# Reshaping a nanobody against a glutaredoxin domain

The surface this nanobody covers is built around a helix that mixes methionines with glutamates and an arginine. Beside it lie a loop with accessible backbone and several aromatic side chains. The patch belongs to a glutaredoxin domain-containing protein.

Target sequence: MKKVTIYALSTCLWCKKSKKYFEGKKIPFEAVDYDKQDDARQEEMMEEMRGAGCTGSFPFIKIGGACVQGYDPAEFEKLLGEK

Starting nanobody: QVQLVESGGGLVQAGGSLRLSCAASGRTSSIKMMGWFRQAQGKEREFVATIAVKYGFTYYTNSVKGRFTISRDDATNTVYLQMNSLKPEDTAIYYCAASSSLRFFGEDSSGLELYWGQGTQVTVSS

This is the structural model for those sequences.
Amino acid sequence: MKKVTIYALSTCLWCKKSKKYFEGKKIPFEAVDYDKQDDARQEEMMEEMRGAGCTGSFPFIKIGGACVQGYDPAEFEKLLGEK
Amino acid sequence: QVQLVESGGGLVQAGGSLRLSCAASGRTSSIKMMGWFRQAQGKEREFVATIAVKYGFTYYTNSVKGRFTISRDDATNTVYLQMNSLKPEDTAIYYCAASSSLRFFGEDSSGLELYWGQGTQVTVSS
Repeated sequence: MKKVTIYALSTCLWCKKSKKYFEGKKIPFEAVDYDKQDDARQEEMMEEMRGAGCTGSFPFIKIGGACVQGYDPAEFEKLLGEK
Repeated sequence: QVQLVESGGGLVQAGGSLRLSCAASGRTSSIKMMGWFRQAQGKEREFVATIAVKYGFTYYTNSVKGRFTISRDDATNTVYLQMNSLKPEDTAIYYCAASSSLRFFGEDSSGLELYWGQGTQVTVSS
């Protein structure tokens, strides 16, 4: 029901762990690897993250309308359990 | 065309704190990323922390996460590295770096064209 988007760096350990968390829970998600995008898309992605209210460091995990900074399974489970 | 000047290094006891500064001058309007690398004696230069200048998003190497904080002062084109809970393994020459690319600095920063400062020594005694 809630959409999950992971804004990631492809070589980042915690980004990889975040992807594996959602894969293991069989929760559908989209992942966008910032470091694999061209310049124009990198700027668009920065604006998307800012617009979603993300702050801090990679990874950023958007669940519904909330942006979680970093690998935080407890927060993921909390947000996925909300209506 | 861009000059980076580091300051704030020194000798500190383990558990202590230091704040490094990096002042950018020259054609600074083109700078999109700034950050810090370090090089310990006998080792290759390694990534520490970076910040996207316009957006403020950051990235840290795992060994410093939670202990180091990168920040910037928009008014002065200065980037800071607040280093807390210092350990002897943090001993290194710390280099400021800047790029006109939005590509984040990271553990694999080969292929980035970076402006470099001269470095500032940080020594952490046990």

All structures and binding effects here are computed predictions, not laboratory measurements. Residues are numbered sequentially along each chain, not by an antibody scheme. Each mutant is made from and compared with the template, meaning the best design so far, and all replacements lie in the nanobody's binding loops, CDR1 to CDR3.

## L102R and F104W

In the binder's CDR3, L102 rests against target Q42 and E43 and makes a backbone hydrogen bond with target Y34. Binder F104 touches target Y34, M46 and F58.

For binding, this pair of replacements is predicted to be very harmful. No reliable pose emerges. The larger side chains may crowd the site, but neither can be blamed alone.

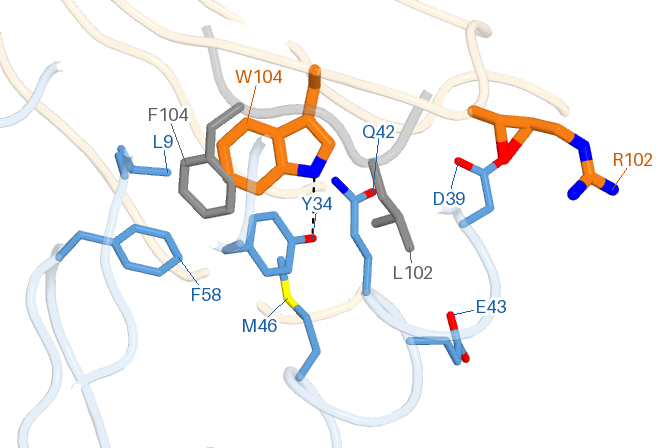
F104W and L102R near target Y34, Q42, E43, M46 and F58, with old side chains gray, new ones orange and target residues blue. Only one of the repeated predictions is pictured each time, with dashes for its possible hydrogen bonds; the description keeps to bonds found in a majority of the models.

## Y55K and T58Q

In CDR2, binder Y55 lies across target M46, E47 and R50 and hydrogen-bonds to E43 and E47. Binder T58 pairs its backbone with that of target G56 and F58.

Judged against the template, the computed effect on binding is a large reduction. The complex cannot be placed with confidence. Lysine complements the glutamates in charge, but probably cannot replace a ring's broad contact.

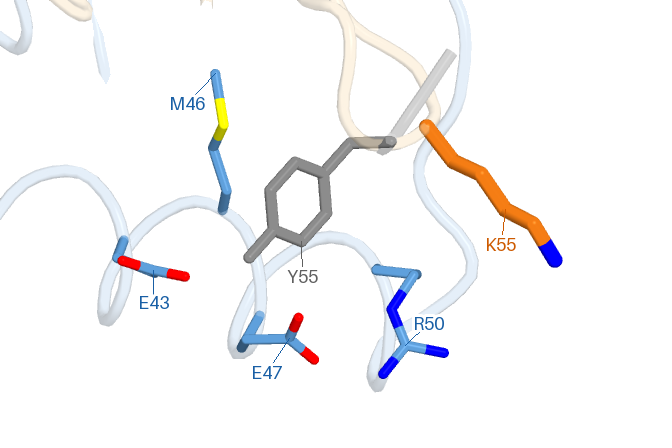
Y55K beside target E43, M46, E47 and R50.

## F57W and R103M

Binder F57, in CDR2, nestles among target M46, M49, R50, C54 and F60. Binder R103, in CDR3, only grazes target Y34, D35 and Q42.

These replacements severely undermine the modelled interaction, leaving no dependable pose. Position 57 is the likelier cause, since tryptophan may be too big for this mostly hydrophobic pocket.

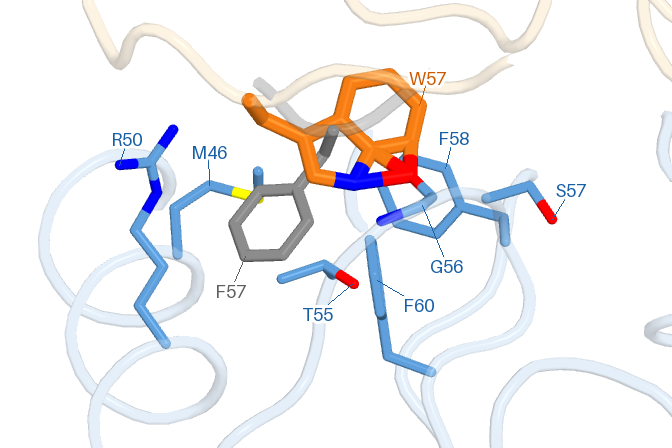
F57W with target M46, R50, F60 and the loop from T55 to F58.

## F104G and D108L

This mutant removes the binder ring that touches target Y34, M46 and F58. It also replaces CDR3's D108, which has no lasting contact.

With both in place, the target is predicted to be engaged about as well as by the template, which is kept. Neither new residue holds a contact. Binder A52 gains packing against target M46, among other small gains, while binder T58 loses some hydrogen bonding to the target loop. The ring at 104 seems dispensable, perhaps because CDR2 compensates.

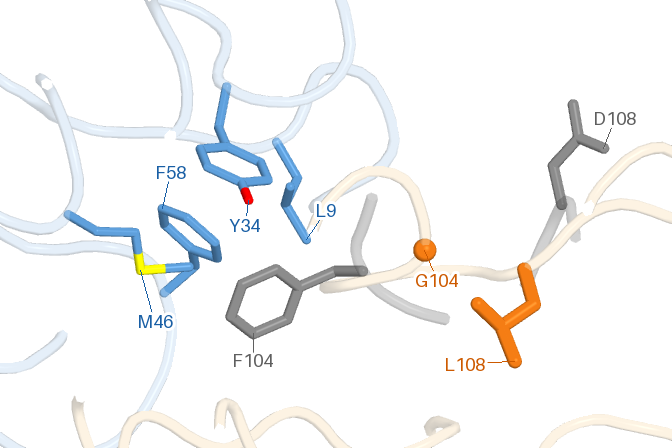
F104G and D108L with target L9, Y34, M46 and F58.

## F57S and L102I

Serine replaces the binder's pocket-filling F57, and isoleucine replaces the leucine beside target Q42 and E43.

This mutant's affinity is estimated to be far lower than the template's. Its pose is unresolved, but a small polar serine would plausibly leave target M46, M49 and F60 without a hydrophobic partner.

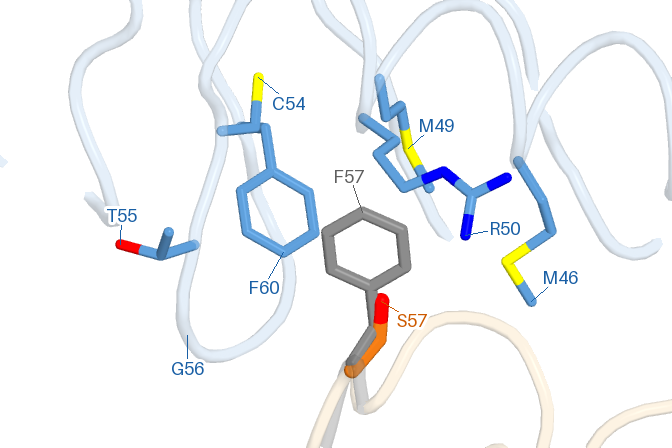
F57S, laid onto the template's pose, among target M46, M49, R50, C54 and F60.

## Y55V and L102I

Here the same isoleucine accompanies a valine in place of binder Y55, whose ring spans target M46, E47 and R50.

The combination is predicted to do great harm to binding, and it yields no trustworthy contacts. Valine is probably too short to cover the helix. Isoleucine, which branches close to the backbone, may also fit poorly, though it is not tested alone.

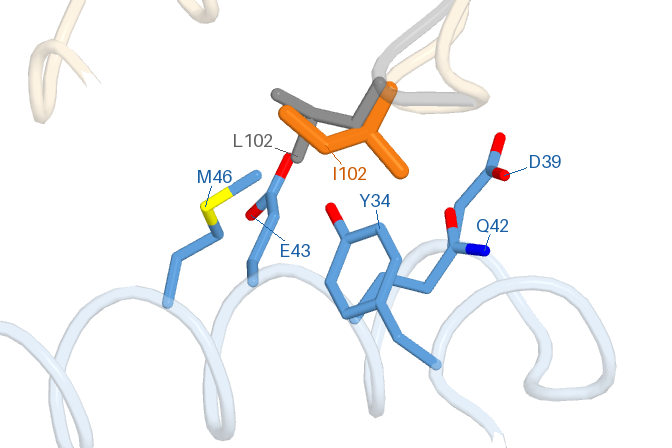
L102I near target Y34, D39, Q42, E43 and M46.

## F57L and F104N

Both of these binder phenylalanines touch target M46, one from CDR2 and the other from CDR3. Both lose their rings.

The expected effect on binding is a steep drop from the template, with no settled pose. Because glycine is tolerated at 104, suspicion falls mainly on leucine filling the pocket less fully, although asparagine may carry its own cost.

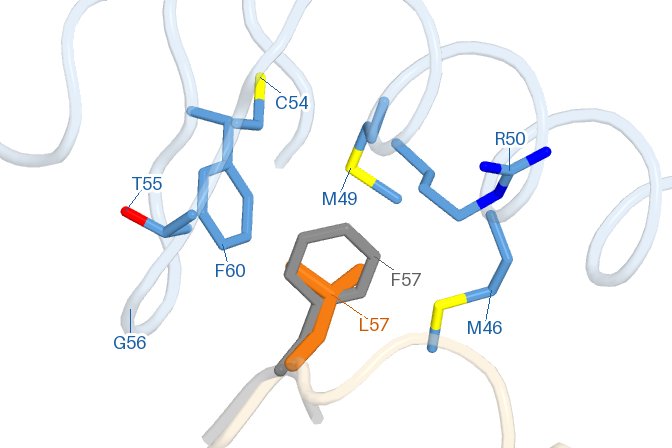
F57L amid target M46, M49, R50, C54 and F60.

## Y55F and L102M

Binder Y55, hydrogen-bonded to target E43 and E47, loses its hydroxyl. Binder L102, against target Q42 and E43, becomes a flexible methionine.

The modelled interaction is essentially undisturbed, and the template stays. Binder F55 gives up the hydrogen bonds but keeps the packing, while M102 retains leucine's contacts and adds target M46. This suggests that the ring at 55 matters more than its hydroxyl.

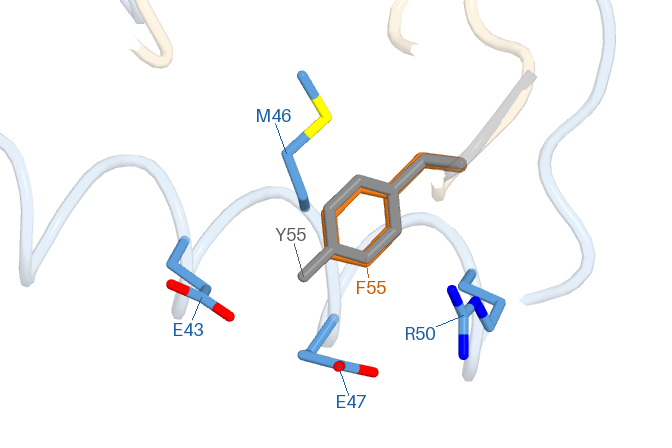
Y55F against target E43, M46, E47 and R50.

## F57L and F104Y

Leucine again replaces the binder's pocket residue, while binder F104, next to target Y34, M46 and F58, gains a hydroxyl.

With these in place, the target is predicted to be engaged worse than by the template, and the pose is uncertain. The loss is milder than with F57L and F104N, so alongside L57, tyrosine appears to suit position 104 better than asparagine.

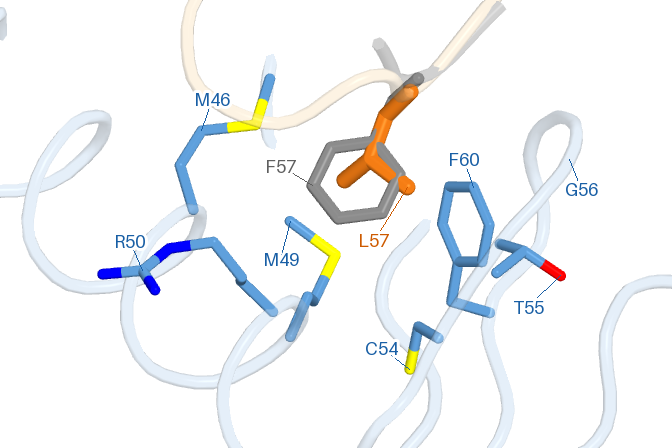
F57L with target M46, M49, R50, C54 and F60.

## K54R and Y55R

In CDR2, binder K54 forms a salt bridge with target E47 but also sits near the positive target R50. Both it and the helix-covering Y55 become arginine.

Estimated affinity falls far below the template's, and no convincing complex forms. Losing the ring is a likely cause, and repulsion from target R50 may add to it.

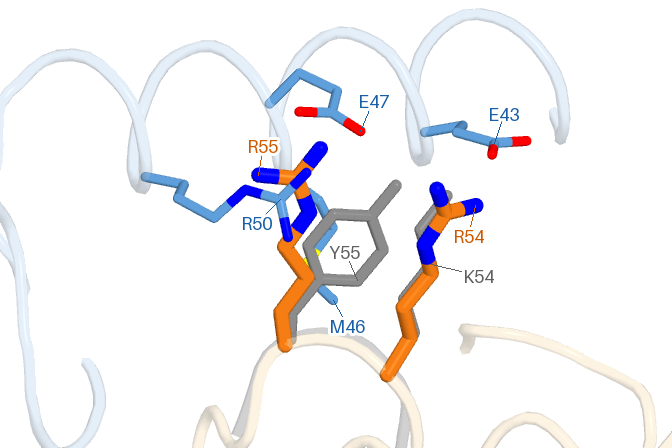
K54R and Y55R, laid onto the template's pose, by target E43, M46, E47 and R50.

## M33I and E107D

Neither binder M33 in CDR1 nor E107 in CDR3 touches the target consistently.

For predicted binding, the replacements are inconsequential, and they are not carried forward. Binder I33 still has no stable contact, and D107 merely brushes target T11. Conservative changes outside the main interface presumably have little to disturb.

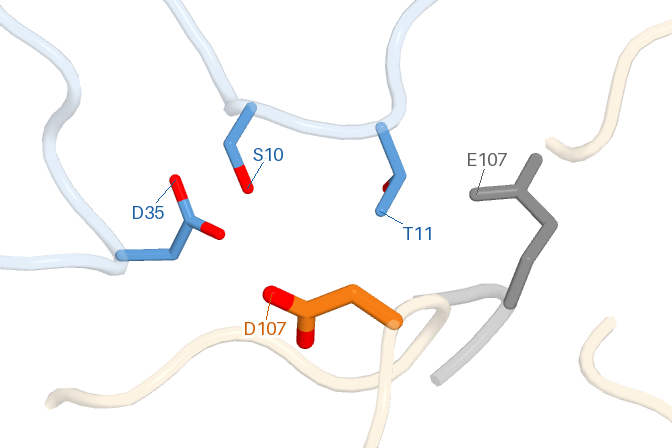
E107D near target S10, T11 and D35, with the old binder laid onto the new pose.

## Y55A and Y59I

Two CDR2 tyrosines change: Y55 on the target helix, and Y59, which leans on target L9 and C12.

Relative to the template, the computed effect is a major loss of binding. The new contacts cannot be read reliably. Alanine fits the pattern of non-aromatic residues faring badly at 55, though the change at 59 may contribute.

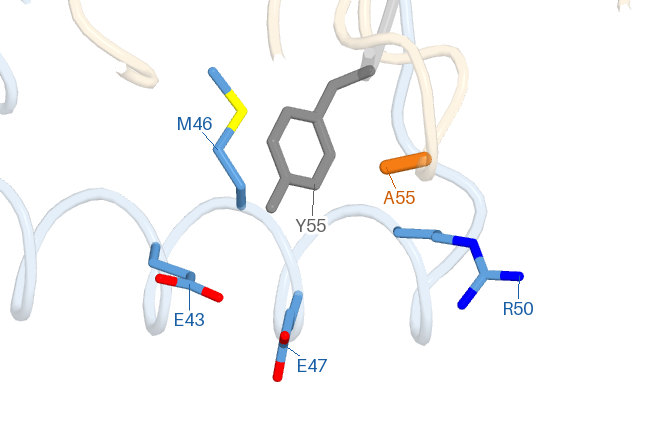
Y55A facing target E43, M46, E47 and R50.

## F57Y and L102H

The binder ring in the pocket gains a hydroxyl, and histidine replaces the leucine touching target Q42 and E43.

Together they weaken the predicted interaction. Binder Y57 keeps most of the packing and hydrogen-bonds to the backbone of target R50 and C54. Binder H102 touches target D39, E43 and M46, with backbone hydrogen bonds to Y34 and D39. These contacts do not explain the loss, but burying polar groups may cost more than the new bonds repay.

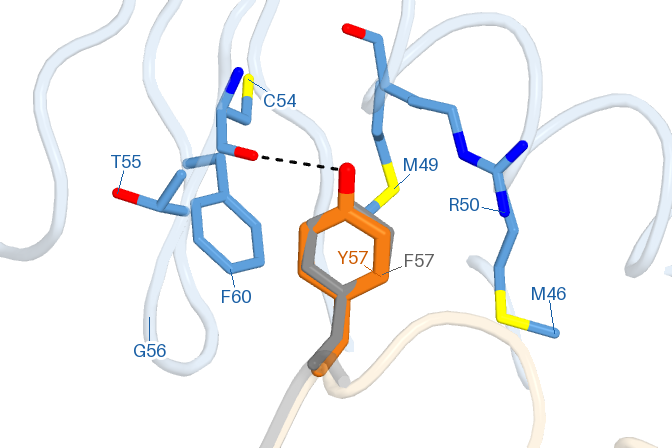
F57Y surrounded by target M46, M49, R50, C54 and F60.

## L102S and F104Y

In CDR3, the leucine against target Q42 and E43 shrinks to serine, and the phenylalanine by target Y34 becomes tyrosine.

This mutant is expected to engage the target far worse than the template does, and it has no clear pose. CDR2 is unchanged, so CDR3 matters too, perhaps through hydrophobic bulk at 102.

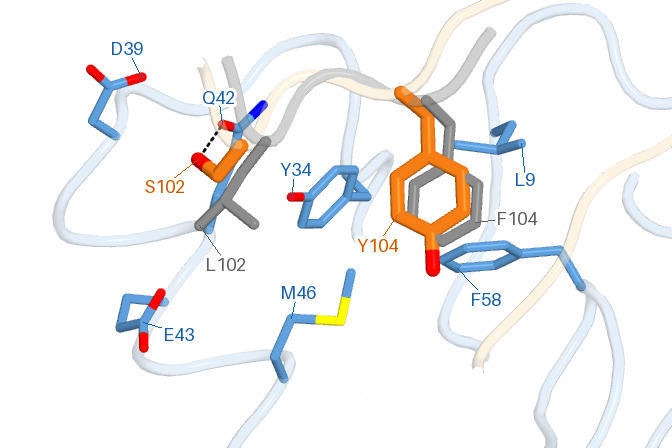
F104Y and L102S near target Y34, Q42, E43, M46 and F58.

## Y55W and S109E

Tryptophan replaces binder Y55, which covers target M46, E47 and R50. Binder S109, a CDR3 residue without stable contacts, becomes glutamate.

Affinity is estimated to be higher than the template's, so this mutant becomes the new template. Binder W55 extends the packing to target E43 and keeps a hydrogen bond to E47, while binder E109 holds no contact. Elsewhere, binder A52 meets target M46, and binder E107 hydrogen-bonds to target T11 while nearing the like-charged D35. Binder T58 loses its backbone bond to target F58. The broader ring is the likeliest source of the gain, though the replacements are not tested separately.

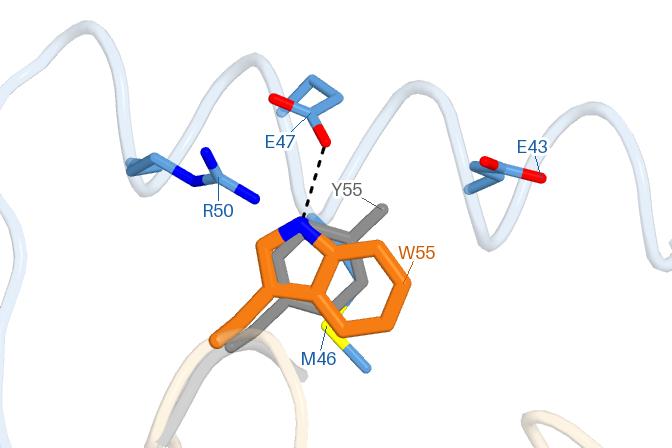
Y55W alongside target E43, M46, E47 and R50.

## L112G and E113Y

On the template now carrying W55 and E109, two CDR3 residues without steady target contacts are replaced.

For binding, the pair is predicted to be beneficial, and it is kept. Neither new residue settles against the target. However, binder K32 gains a salt bridge to target E43, binder F57 reaches target T55, and binder T58 adds a backbone hydrogen bond with target S57. Binder L102 loses touch with target Q42, and binder F104 with target Y34 and M46. The benefit looks indirect, possibly from a reshaped CDR3.

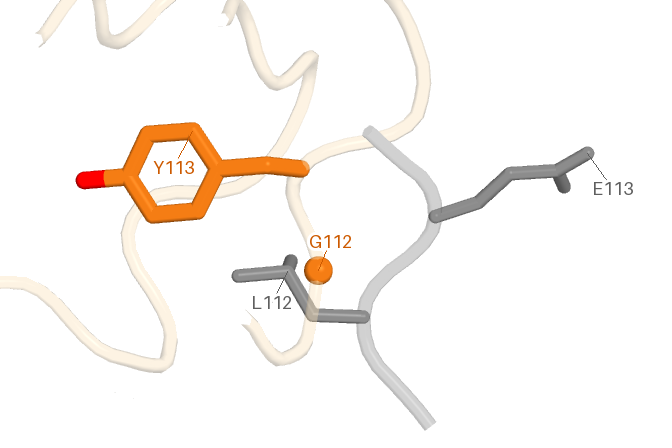
L112G and E113Y, with the old binder laid onto the new pose and no target residue close enough to draw.

## The resulting design

The best design carries Y55W, S109E, L112G and E113Y. It is predicted to bind far better than the starting nanobody, with moderate confidence in the modelled interface.

Final sequence: QVQLVESGGGLVQAGGSLRLSCAASGRTSSIKMMGWFRQAQGKEREFVATIAVKWGFTYYTNSVKGRFTISRDDATNTVYLQMNSLKPEDTAIYYCAASSSLRFFGEDESGGYLYWGQGTQVTVSS

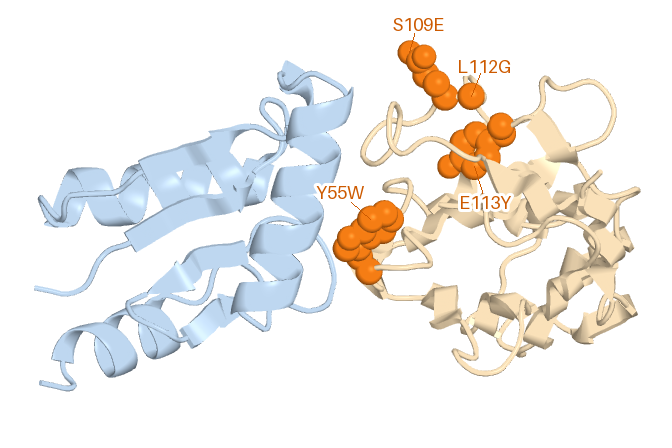
The whole final complex, with the target pale blue, the binder pale orange and side chains that differ from the start as orange spheres.

## What this target wants

The predictions favor an interface carried by aromatic residues in CDR2. Binder position 55 needs a ring over target M46, E47 and R50, with tryptophan in the best design. Position 57 favors phenylalanine in the pocket by target M49, C54 and F60. Around these, binder T58 hydrogen-bonds to the target loop, and binder K32 and K54 pair with target E43 and E47.

In CDR3, the models favor leucine or methionine at 102. The ring at 104 appears less important, and in the final model it is binder F105 that covers target Y34, M46 and F58. Loop positions without direct contacts are also worth varying.

Because the replacements come in pairs, these preferences are inferences. With that caveat, the predictions argue against small or positively charged residues at 55, any change of size or polarity at 57, and polar residues at 102.